Recognition of a Cupin Surface by a Helical Minibinder

A protein surface rich in charged and polar groups is already well served by water. To bind it, a partner must repay the cost of displacing that water, through hydrogen bonds, ion pairs or the burial of nonpolar atoms. This site on a cupin from Bacillota poses that problem across strands, loops and a helical segment, and a 76-residue minibinder meets it with two helices.

Target sequence: MSRPSVEFTDYHQFKREKIDGKVDGLYQRMIAQDDQGRDLVRIMEFEPGTDTTPNGVQSHDYWEEVFIIDGSFIDLTLNKEFTAGMVASRPPGMKHGPWKSPSGCTMYEVRYYK

Starting binder: ELEELLRQKRANHARYRAVARRYERLDRRVRARPDGKPTPADKAEFERLLEQIRGLYQRQRALTEQIIAARRRLAQ

Computed backbone of the complex, before any changes:
């Protein structure tokens, strides 16, 4: 089943949820997802001080589109900072991370399967 | 109430971004050094800036929740 429609709204009205796992400081606001939780659109939040080193370098079996709304983070493999206004488009299998975000970061993410 | 909360949120966000930019500049300077290592003075400054950042971040979240609550009251 496809994701439901959502019209323009303040994204802060979506519930802020802690993302469970090895890394503290990861939160999301789910905007829309399909009934299987595979295709989704969310706001991703790194609290100041978040470090995803416990997750290591990751790759996924889905396409991922990311836009940085606010703040910044550092790719620890590339030793490179990414800031608000920047985008990423990741095909399945693309390696990325780990990240740290000393000042915090908010991102818009779309995850989908073809 | 709502207009004042929105004004406070904008002001708080501006302060947060200013402090965050100071942190990021210091971090870039440290990483650009030949050894890439912070001095004790750098570590102290990082800690001061991080504490400010966390405080401003938490205030931003609190203001956001108050704005959401105020809008819900006005809609009733």
């Amino acid at each position: 089943m496809s994701r439901p429609s959502v019209e323009f709204t303040d994204y802060h009205q979506f519930k802020r949820e802690k993302i469970d796992g090895k890394v503290d400081g990861l939160y999301q606001r789910m905007i829309a997802q399909d009934d299987q939780g595979r295709d989704l659109v969310r706001i991703m939040e790194f609290e100041p001080g978040t470090d995803t080193t416990p997750n290591g370098v990751q790759s996924h079996d889905y396409w991922e589109e990311v836009f940085i709304i606010d703040g910044s983070f550092i790719d620890l493999t590339l030793n490179k900072e990414f800031t608000a206004g920047m985008v990423a488009s990741r095909p399945p299998g693309m390696k990325h991370g780990p990240w740290k975000s000393p000042s915090g970061c908010t991102m818009y993410e779309v995850r989908y399967y073809k | 109430e709502l207009e004042e909360l929105l004004r406070q949120k904008r002001a708080n966000h501006a302060r947060y971004r200013a402090v965050a930019r100071r942190y990021e500049r210091l971090d870039r300077r440290v990483r650009a050094r030949p050894d890439g290592k912070p001095t004790p003075a750098d570590k102290a400054e990082f800690e001061r800036l991080l504490e400010q950042i966390r405080g401003l971040y938490q205030r931003q979240r609190a203001l956001t929740e108050q704005i959401i609550a105020a809008r819900r009251r006005l809609a009733q």

All structures and binding outcomes here are computed predictions, not measurements. Each variant is made from the best binder so far, called the template, and compared with it.

1. The first variant combines Y16→L, A20→L, F46→E and Q58→R. On helix 1, Y16 hydrogen-bonds to the backbone of target S103, which A20 grazes. On helix 2, Q58 brushes target E47, and F46 has no steady partner. The predicted effect on binding is a large reduction. No reliable bound arrangement emerges, so the loss cannot be traced to one substitution.

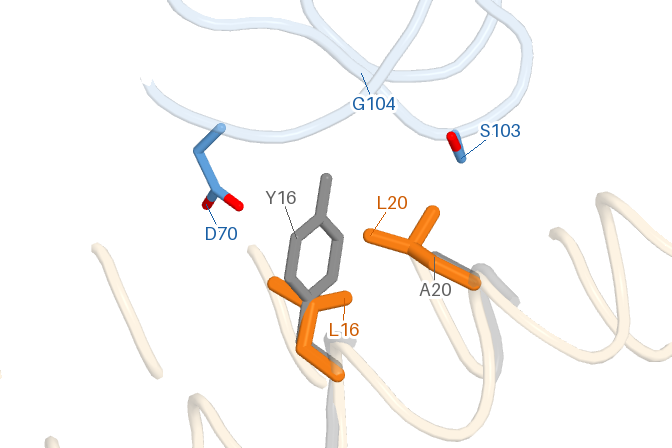
Y16→L and A20→L, overlaid on the template's pose near target D70, S103 and G104, with old side chains gray, new ones orange and target residues blue. These views use one predicted model apiece and draw its polar contacts as dashes; the discussion ignores those that don't recur across predictions.

2. Next come E24→S, R31→M, R61→S and T64→S. E24 hydrogen-bonds to target S72 and S103, R31 skims target I74 and N79, and R61 and T64 rest on target R16 and H12, respectively. This binder is predicted to bind far more weakly than the template. Its placement is uncertain, perhaps because several contacting side chains shrink at once.

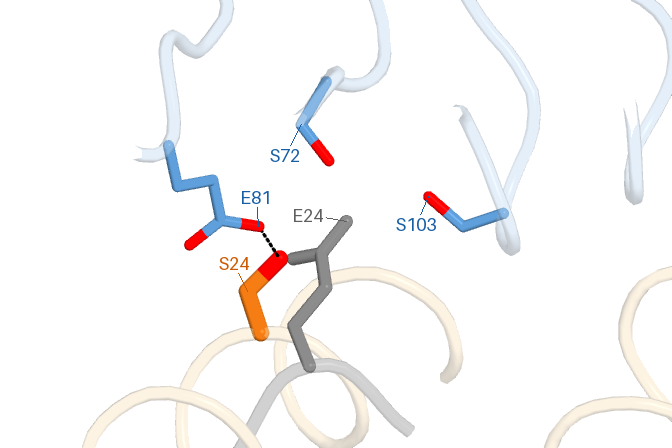
E24→S beside target S72, E81 and S103.

3. L50→M and I68→V alter helix 2, where L50 just reaches target P102 and I68 lies against target H12. The pair confers improved predicted binding, and this variant becomes the template. M50 settles onto target P102, V68 keeps the histidine contact, and binder R54 gains a hydrogen bond to the backbone of target P48. Flexible methionine may fit the proline ring better than branched leucine, though its contribution is not isolated.

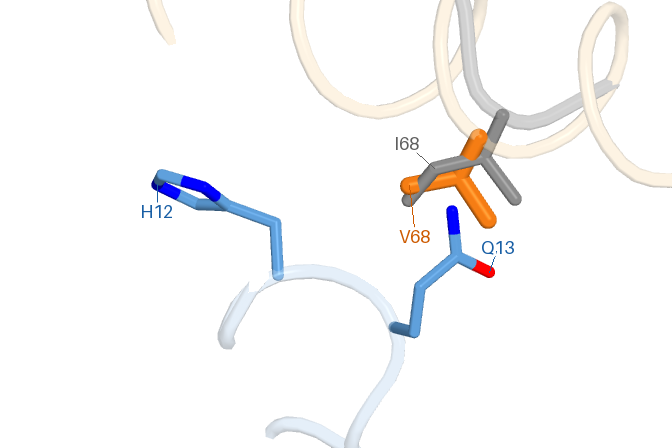
I68→V near target H12 and Q13.

4. This variant carries E24→L, E51→P, R54→K and R72→L. E24 bonds to the two target serines but lies near the like charge of target E81. R54 bonds to target P48, R72 grazes target Q13, and E51 has no steady contact. The substitutions boost predicted affinity, and all four enter the template. L24 and K54 lie against target P102 and P48, respectively, and binder D27 pairs with target K100, while polar links to target D70 and D10 disappear. Relief of charge repulsion and added nonpolar contact plausibly outweigh the lost bonds.

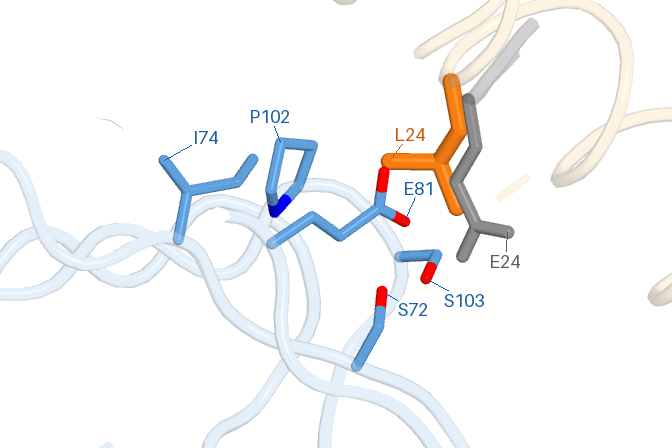
E24→L among target S72, I74, E81, P102 and S103.

5. L24→N and R31→N introduce two amides. L24 covers target P102, while R31 lies along target I74 and hydrogen-bonds to target N79. The computed effect is a reduction in binding. N24 bonds to target S72, E81 and S103, but N31 scarcely reaches the surface. The new hydrogen bonds may not repay their desolvation cost and the lost packing.

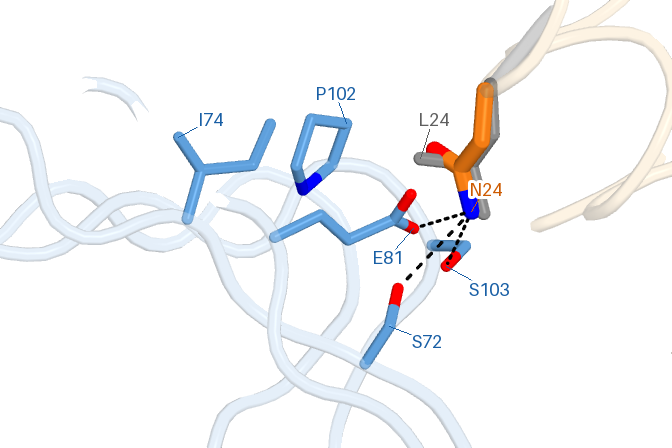
L24→N with target S72, E81, P102 and S103.

6. The substitutions are F46→E, M50→E, P51→E and L72→R. M50 spans target P48, G49 and P102, L72 brushes target Q13, and the other two lack steady partners. Modelled binding is much weaker than the template's. E50 abandons the proline patch, although R72 bonds to the backbone of target Q13. A carboxylate probably suits that patch poorly, and three added acids may also disfavor a site that has several of its own.

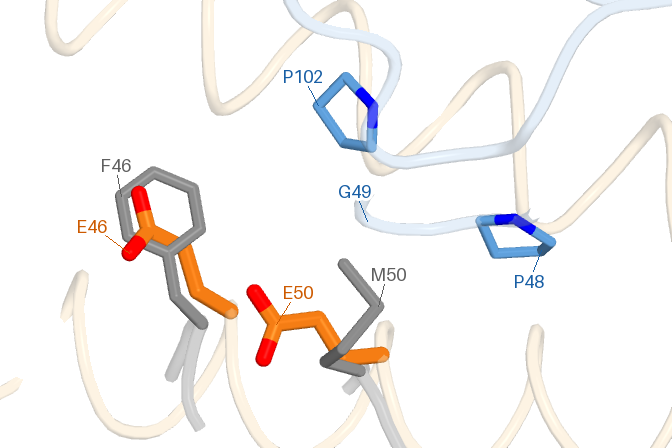
M50→E and F46→E with target P48, G49 and P102.

7. R31→I and Y57→V place branched aliphatic groups on both helices. R31 engages target I74 and N79; Y57 hydrogen-bonds to target R16 and lies over target E47 and P48. Judged against the template, the pair confers diminished predicted binding. I31 only grazes target N79, and V57 retains just target P48. Both replacements appear too short to do the work of the originals.

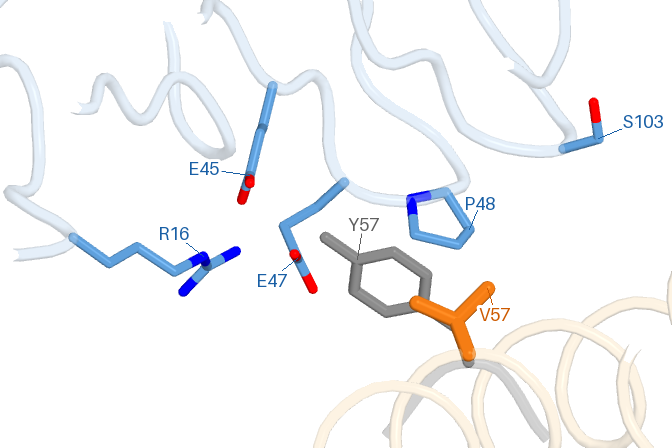
Y57→V near target R16, E47 and P48.

8. D27→P accompanies R61→S. D27 forms a salt bridge with target K100, and R61 leans on target R16 despite their like charges. These substitutions severely compromise predicted affinity. No dependable complex is modelled. Proline lacks a backbone amide hydrogen and may disrupt helix 1, although the loss of either original side chain could also matter.

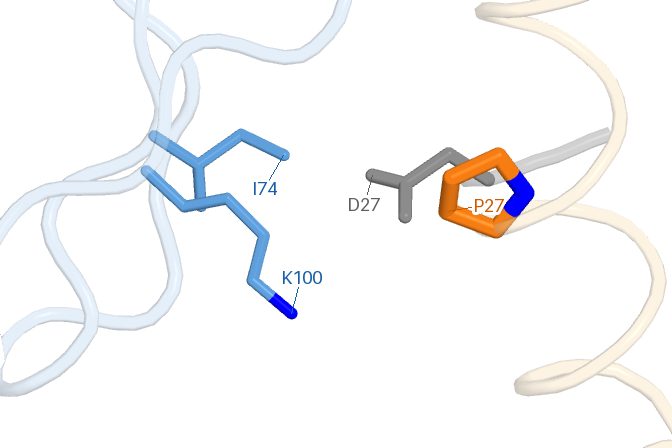
D27→P beside target I74 and K100.

9. K54→I and V68→K exchange charged and nonpolar character along helix 2. K54 rests on target P48, while V68 lightly touches target D10, H12 and Q13. The expected effect on binding is a large reduction. The binder finds no well-defined position, leaving no contacts to explain the result.

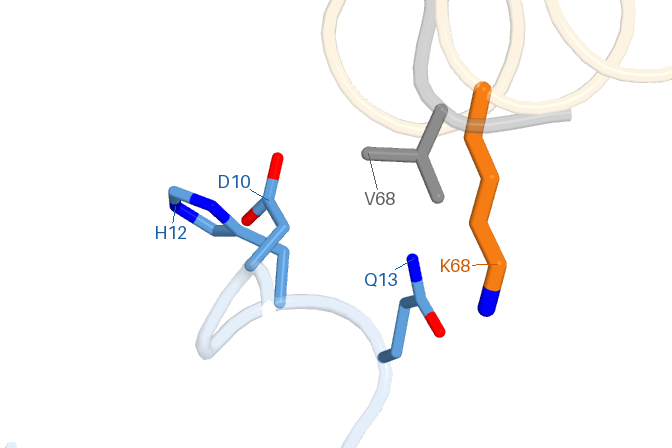
V68→K, overlaid on the template's pose near target D10, H12 and Q13.

10. L24→M and R28→A change the leucine on target P102 and the arginine paired with target E81. This binder is predicted to bind about as strongly as the template, which is retained. M24 spreads across target I74, E81, P102 and S103, while A28 makes no steady contact. Either the salt bridge contributes little or the new contacts offset its loss.

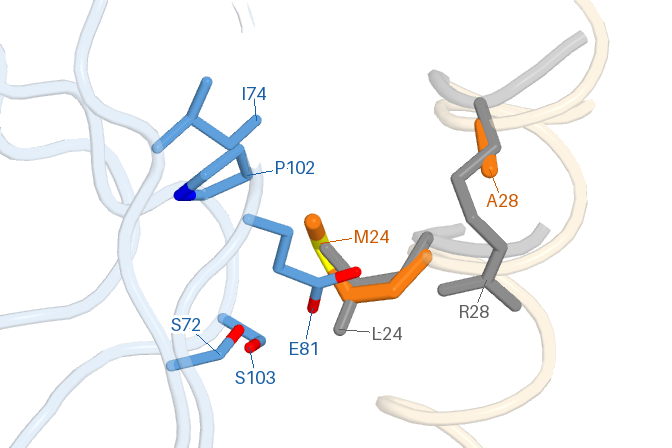
L24→M and R28→A with target I74, E81, P102 and S103.

11. L24→R and I53→L replace residues that sit against target P102 and P48, respectively. Together they confer greatly diminished binding in the prediction. R24 hydrogen-bonds to target S72 and forms a salt bridge with target E81, and L53 shifts to target S103. Both positions give up their proline contacts, suggesting that charge complementarity here does not make up for nonpolar packing.

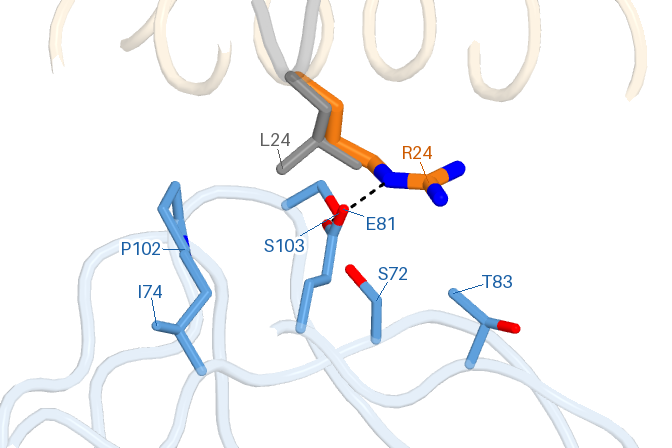
L24→R among target S72, E81 and P102.

12. I53→M is paired with Y57→D. Both original residues contact target P48, and Y57 also reaches target R16 and E47. The pair sharply compromises computed affinity. No trustworthy binding geometry results, but aspartate would remove the aromatic surface and place a negative charge near target E47, a plausible double penalty.

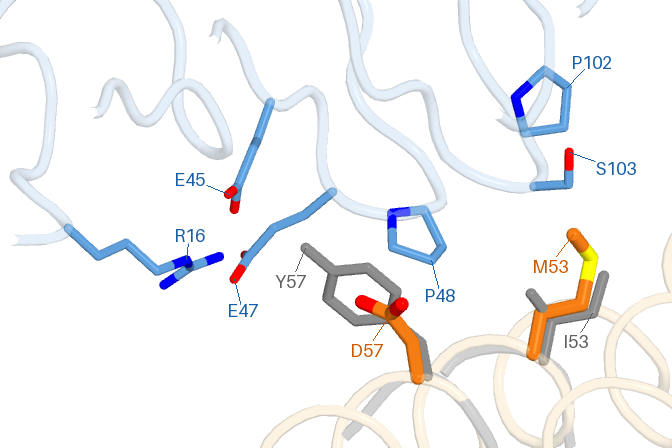
Y57→D and I53→M with target R16, E45, E47 and P48.

13. This variant combines L24→M, R28→N, R31→A and K54→G, at positions whose target partners include P102, E81, I74 and P48, in that order. The predicted effect is a large reduction in binding. M24 contacts target I74 and P102, and N28 bonds to target E81, but A31 and G54 lose touch. Since variant 10 tolerates M24 and the removal of R28, suspicion falls on positions 31 and 54. Glycine may also loosen helix 2.

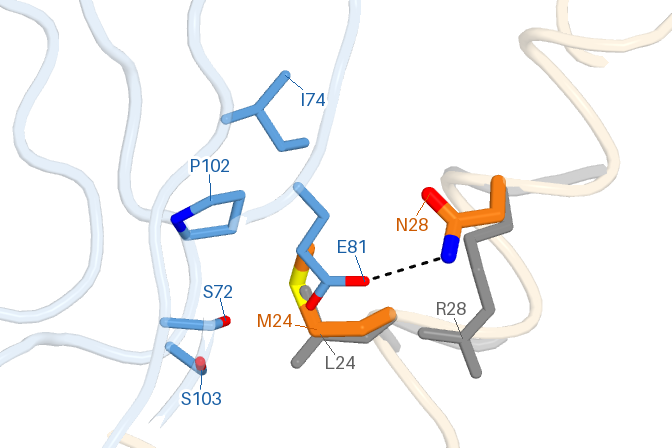
L24→M and R28→N near target I74, E81 and P102.

14. R61→W and L72→F put aromatic rings where R61 adjoins target R16 and L72 skims target Q13. This binder is expected to bind more weakly than the template. W61 keeps the arginine contact without the like charge, but F72 has no steady partner and binder M50 slips off target P48. Removing an apparent repulsion is not enough here, possibly because packing suffers elsewhere.

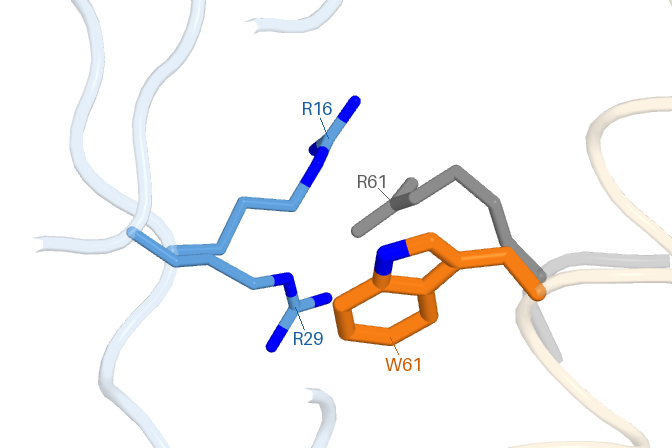
R61→W beside target R16 and R29.

15. Y16→L and L24→F alter the backbone hydrogen bond to target S103 and the contact with target P102, respectively. They confer essentially no change in predicted binding, and the template stands. L16 loses contact, whereas F24 covers target S72, I74, E81, P102 and S103. Position 24 seems to accommodate a large nonpolar group, whose extra contact may mask a cost at position 16.

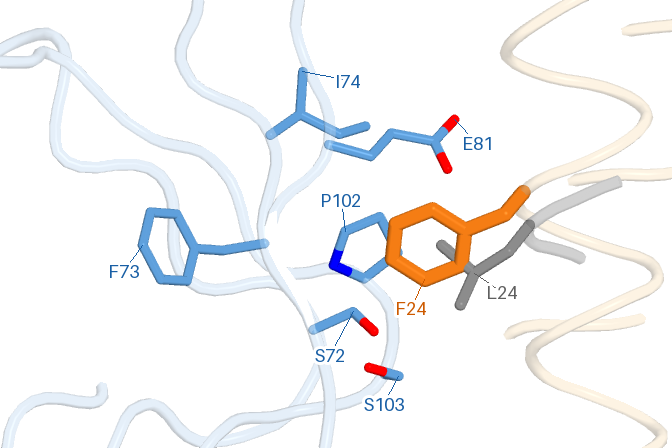
L24→F among target S72, I74, E81, P102 and S103.

16. The next pair is H13→G and G55→A. In the template, H13 only brushes target D70, and G55 has no steady target contact. The substitutions boost predicted affinity, and both are carried forward. Neither new residue steadily touches the target, so contacts do not explain the gain. Alanine may stabilize helix 2, though a new glycine would ordinarily do the opposite for helix 1.

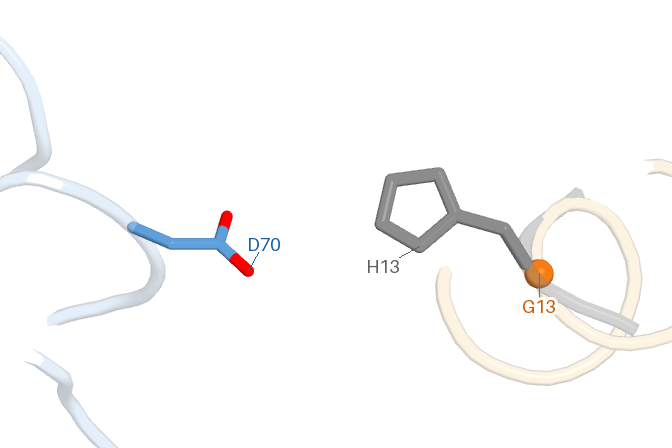
H13→G near target D70.

17. R28→Y and R31→Q replace two arginines, the first paired with target E81 and the second lying across target I74 and N79. The modelled effect on binding is a reduction. Y28 finds no lasting partner, and Q31 merely skims target N79 and K100. Glutamine can form hydrogen bonds but apparently lacks arginine's reach; the lost salt bridge may also contribute.

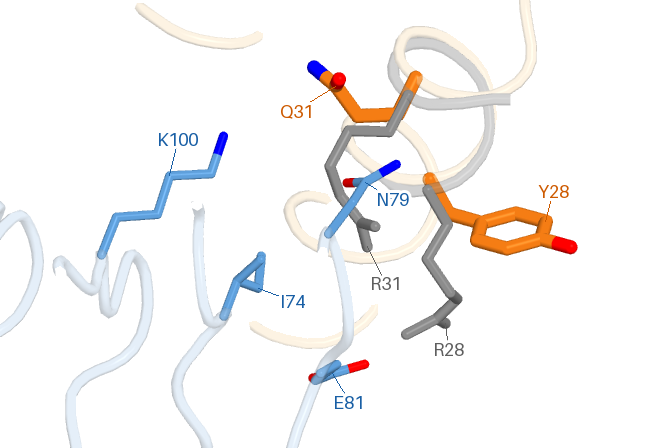
R31→Q and R28→Y with target I74, N79, E81 and K100.

18. Y16→H now accompanies R28→Y, at the positions bonded to target S103 and E81, respectively. This binder is computed to bind about as well as the template and is not adopted. H16 preserves the backbone hydrogen bond, Y28 remains disengaged, and binder A20, L24 and I53 gain packing contacts. Tolerance of Y28 here points to R31→Q as the likelier liability in variant 17.

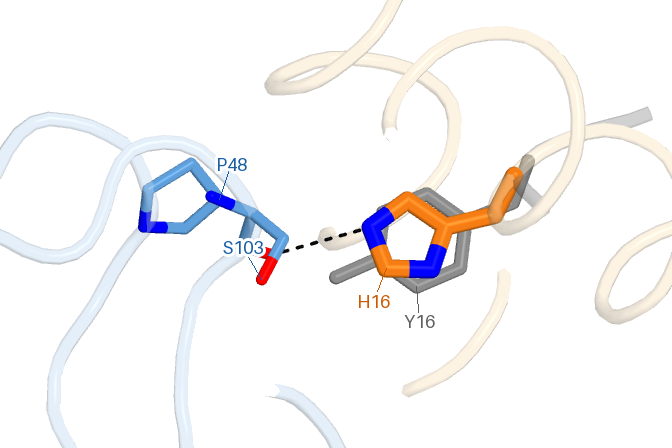
Y16→H with target P48 and S103.

19. K54→M and Y57→F remove a charge and a hydroxyl. Both original residues lie against target P48, and Y57 also touches target E47 and hydrogen-bonds to target R16. The pair compromises predicted affinity. Both new side chains contact target E47 and P48, and F57 adds target E45, but the hydrogen bond is gone. The hydroxyl, or lysine's charge near an acidic loop, may be worth more than the added packing.

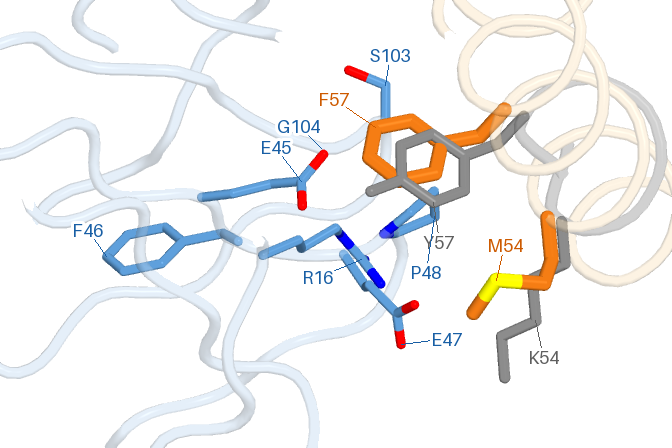
Y57→F and K54→M near target R16, E45, E47 and P48.

The best design is variant 16, which is predicted to bind far better than the starting binder and has a confidently modelled interface. It carries H13→G, E24→L, L50→M, E51→P, R54→K, G55→A, I68→V and R72→L.

Final sequence: ELEELLRQKRANGARYRAVARRYLRLDRRVRARPDGKPTPADKAEFERLMPQIKALYQRQRALTEQIVAARLRLAQ

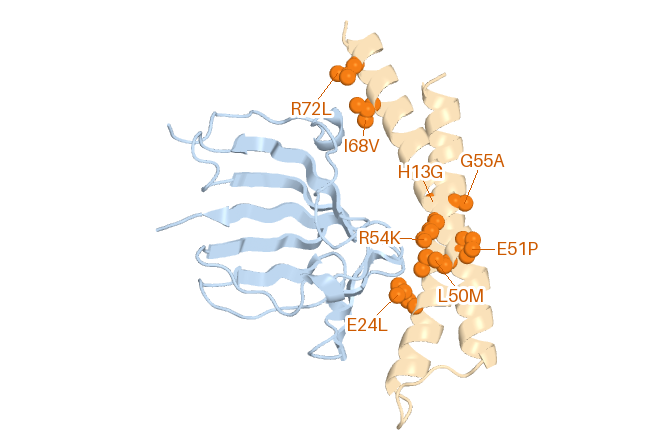
The final complex, with the target pale blue, the binder pale orange and side chains that differ from the start as orange spheres.

The predictions favor a binder that covers the target's two loop prolines with nonpolar atoms: Y23, L24 and M50 on target P102, and M50, I53, K54 and Y57 on target P48. Binder position 24 accepts leucine, methionine or phenylalanine, whereas variants with polar or charged residues there fare worse, even when they make more hydrogen bonds.

Around this center, the predictions favor long side chains that combine packing with a polar tip, notably R31 against target I74 and N79, and Y57 reaching target R16. Every variant that replaces binder R31, K54, Y57 or R61 loses ground, although each also carries other substitutions. Binder D27 pairs with target K100, and T64, V68 and L72 rest on the target helix at H12 and Q13. Binder positions 16 and 28 appear more permissive. The changes to avoid, on these predictions, are acids at positions 50 and 57, shortened side chains at 31, 54 and 61, proline within the contacting stretch of helix 1, and polar bonds gained at the expense of covering the prolines.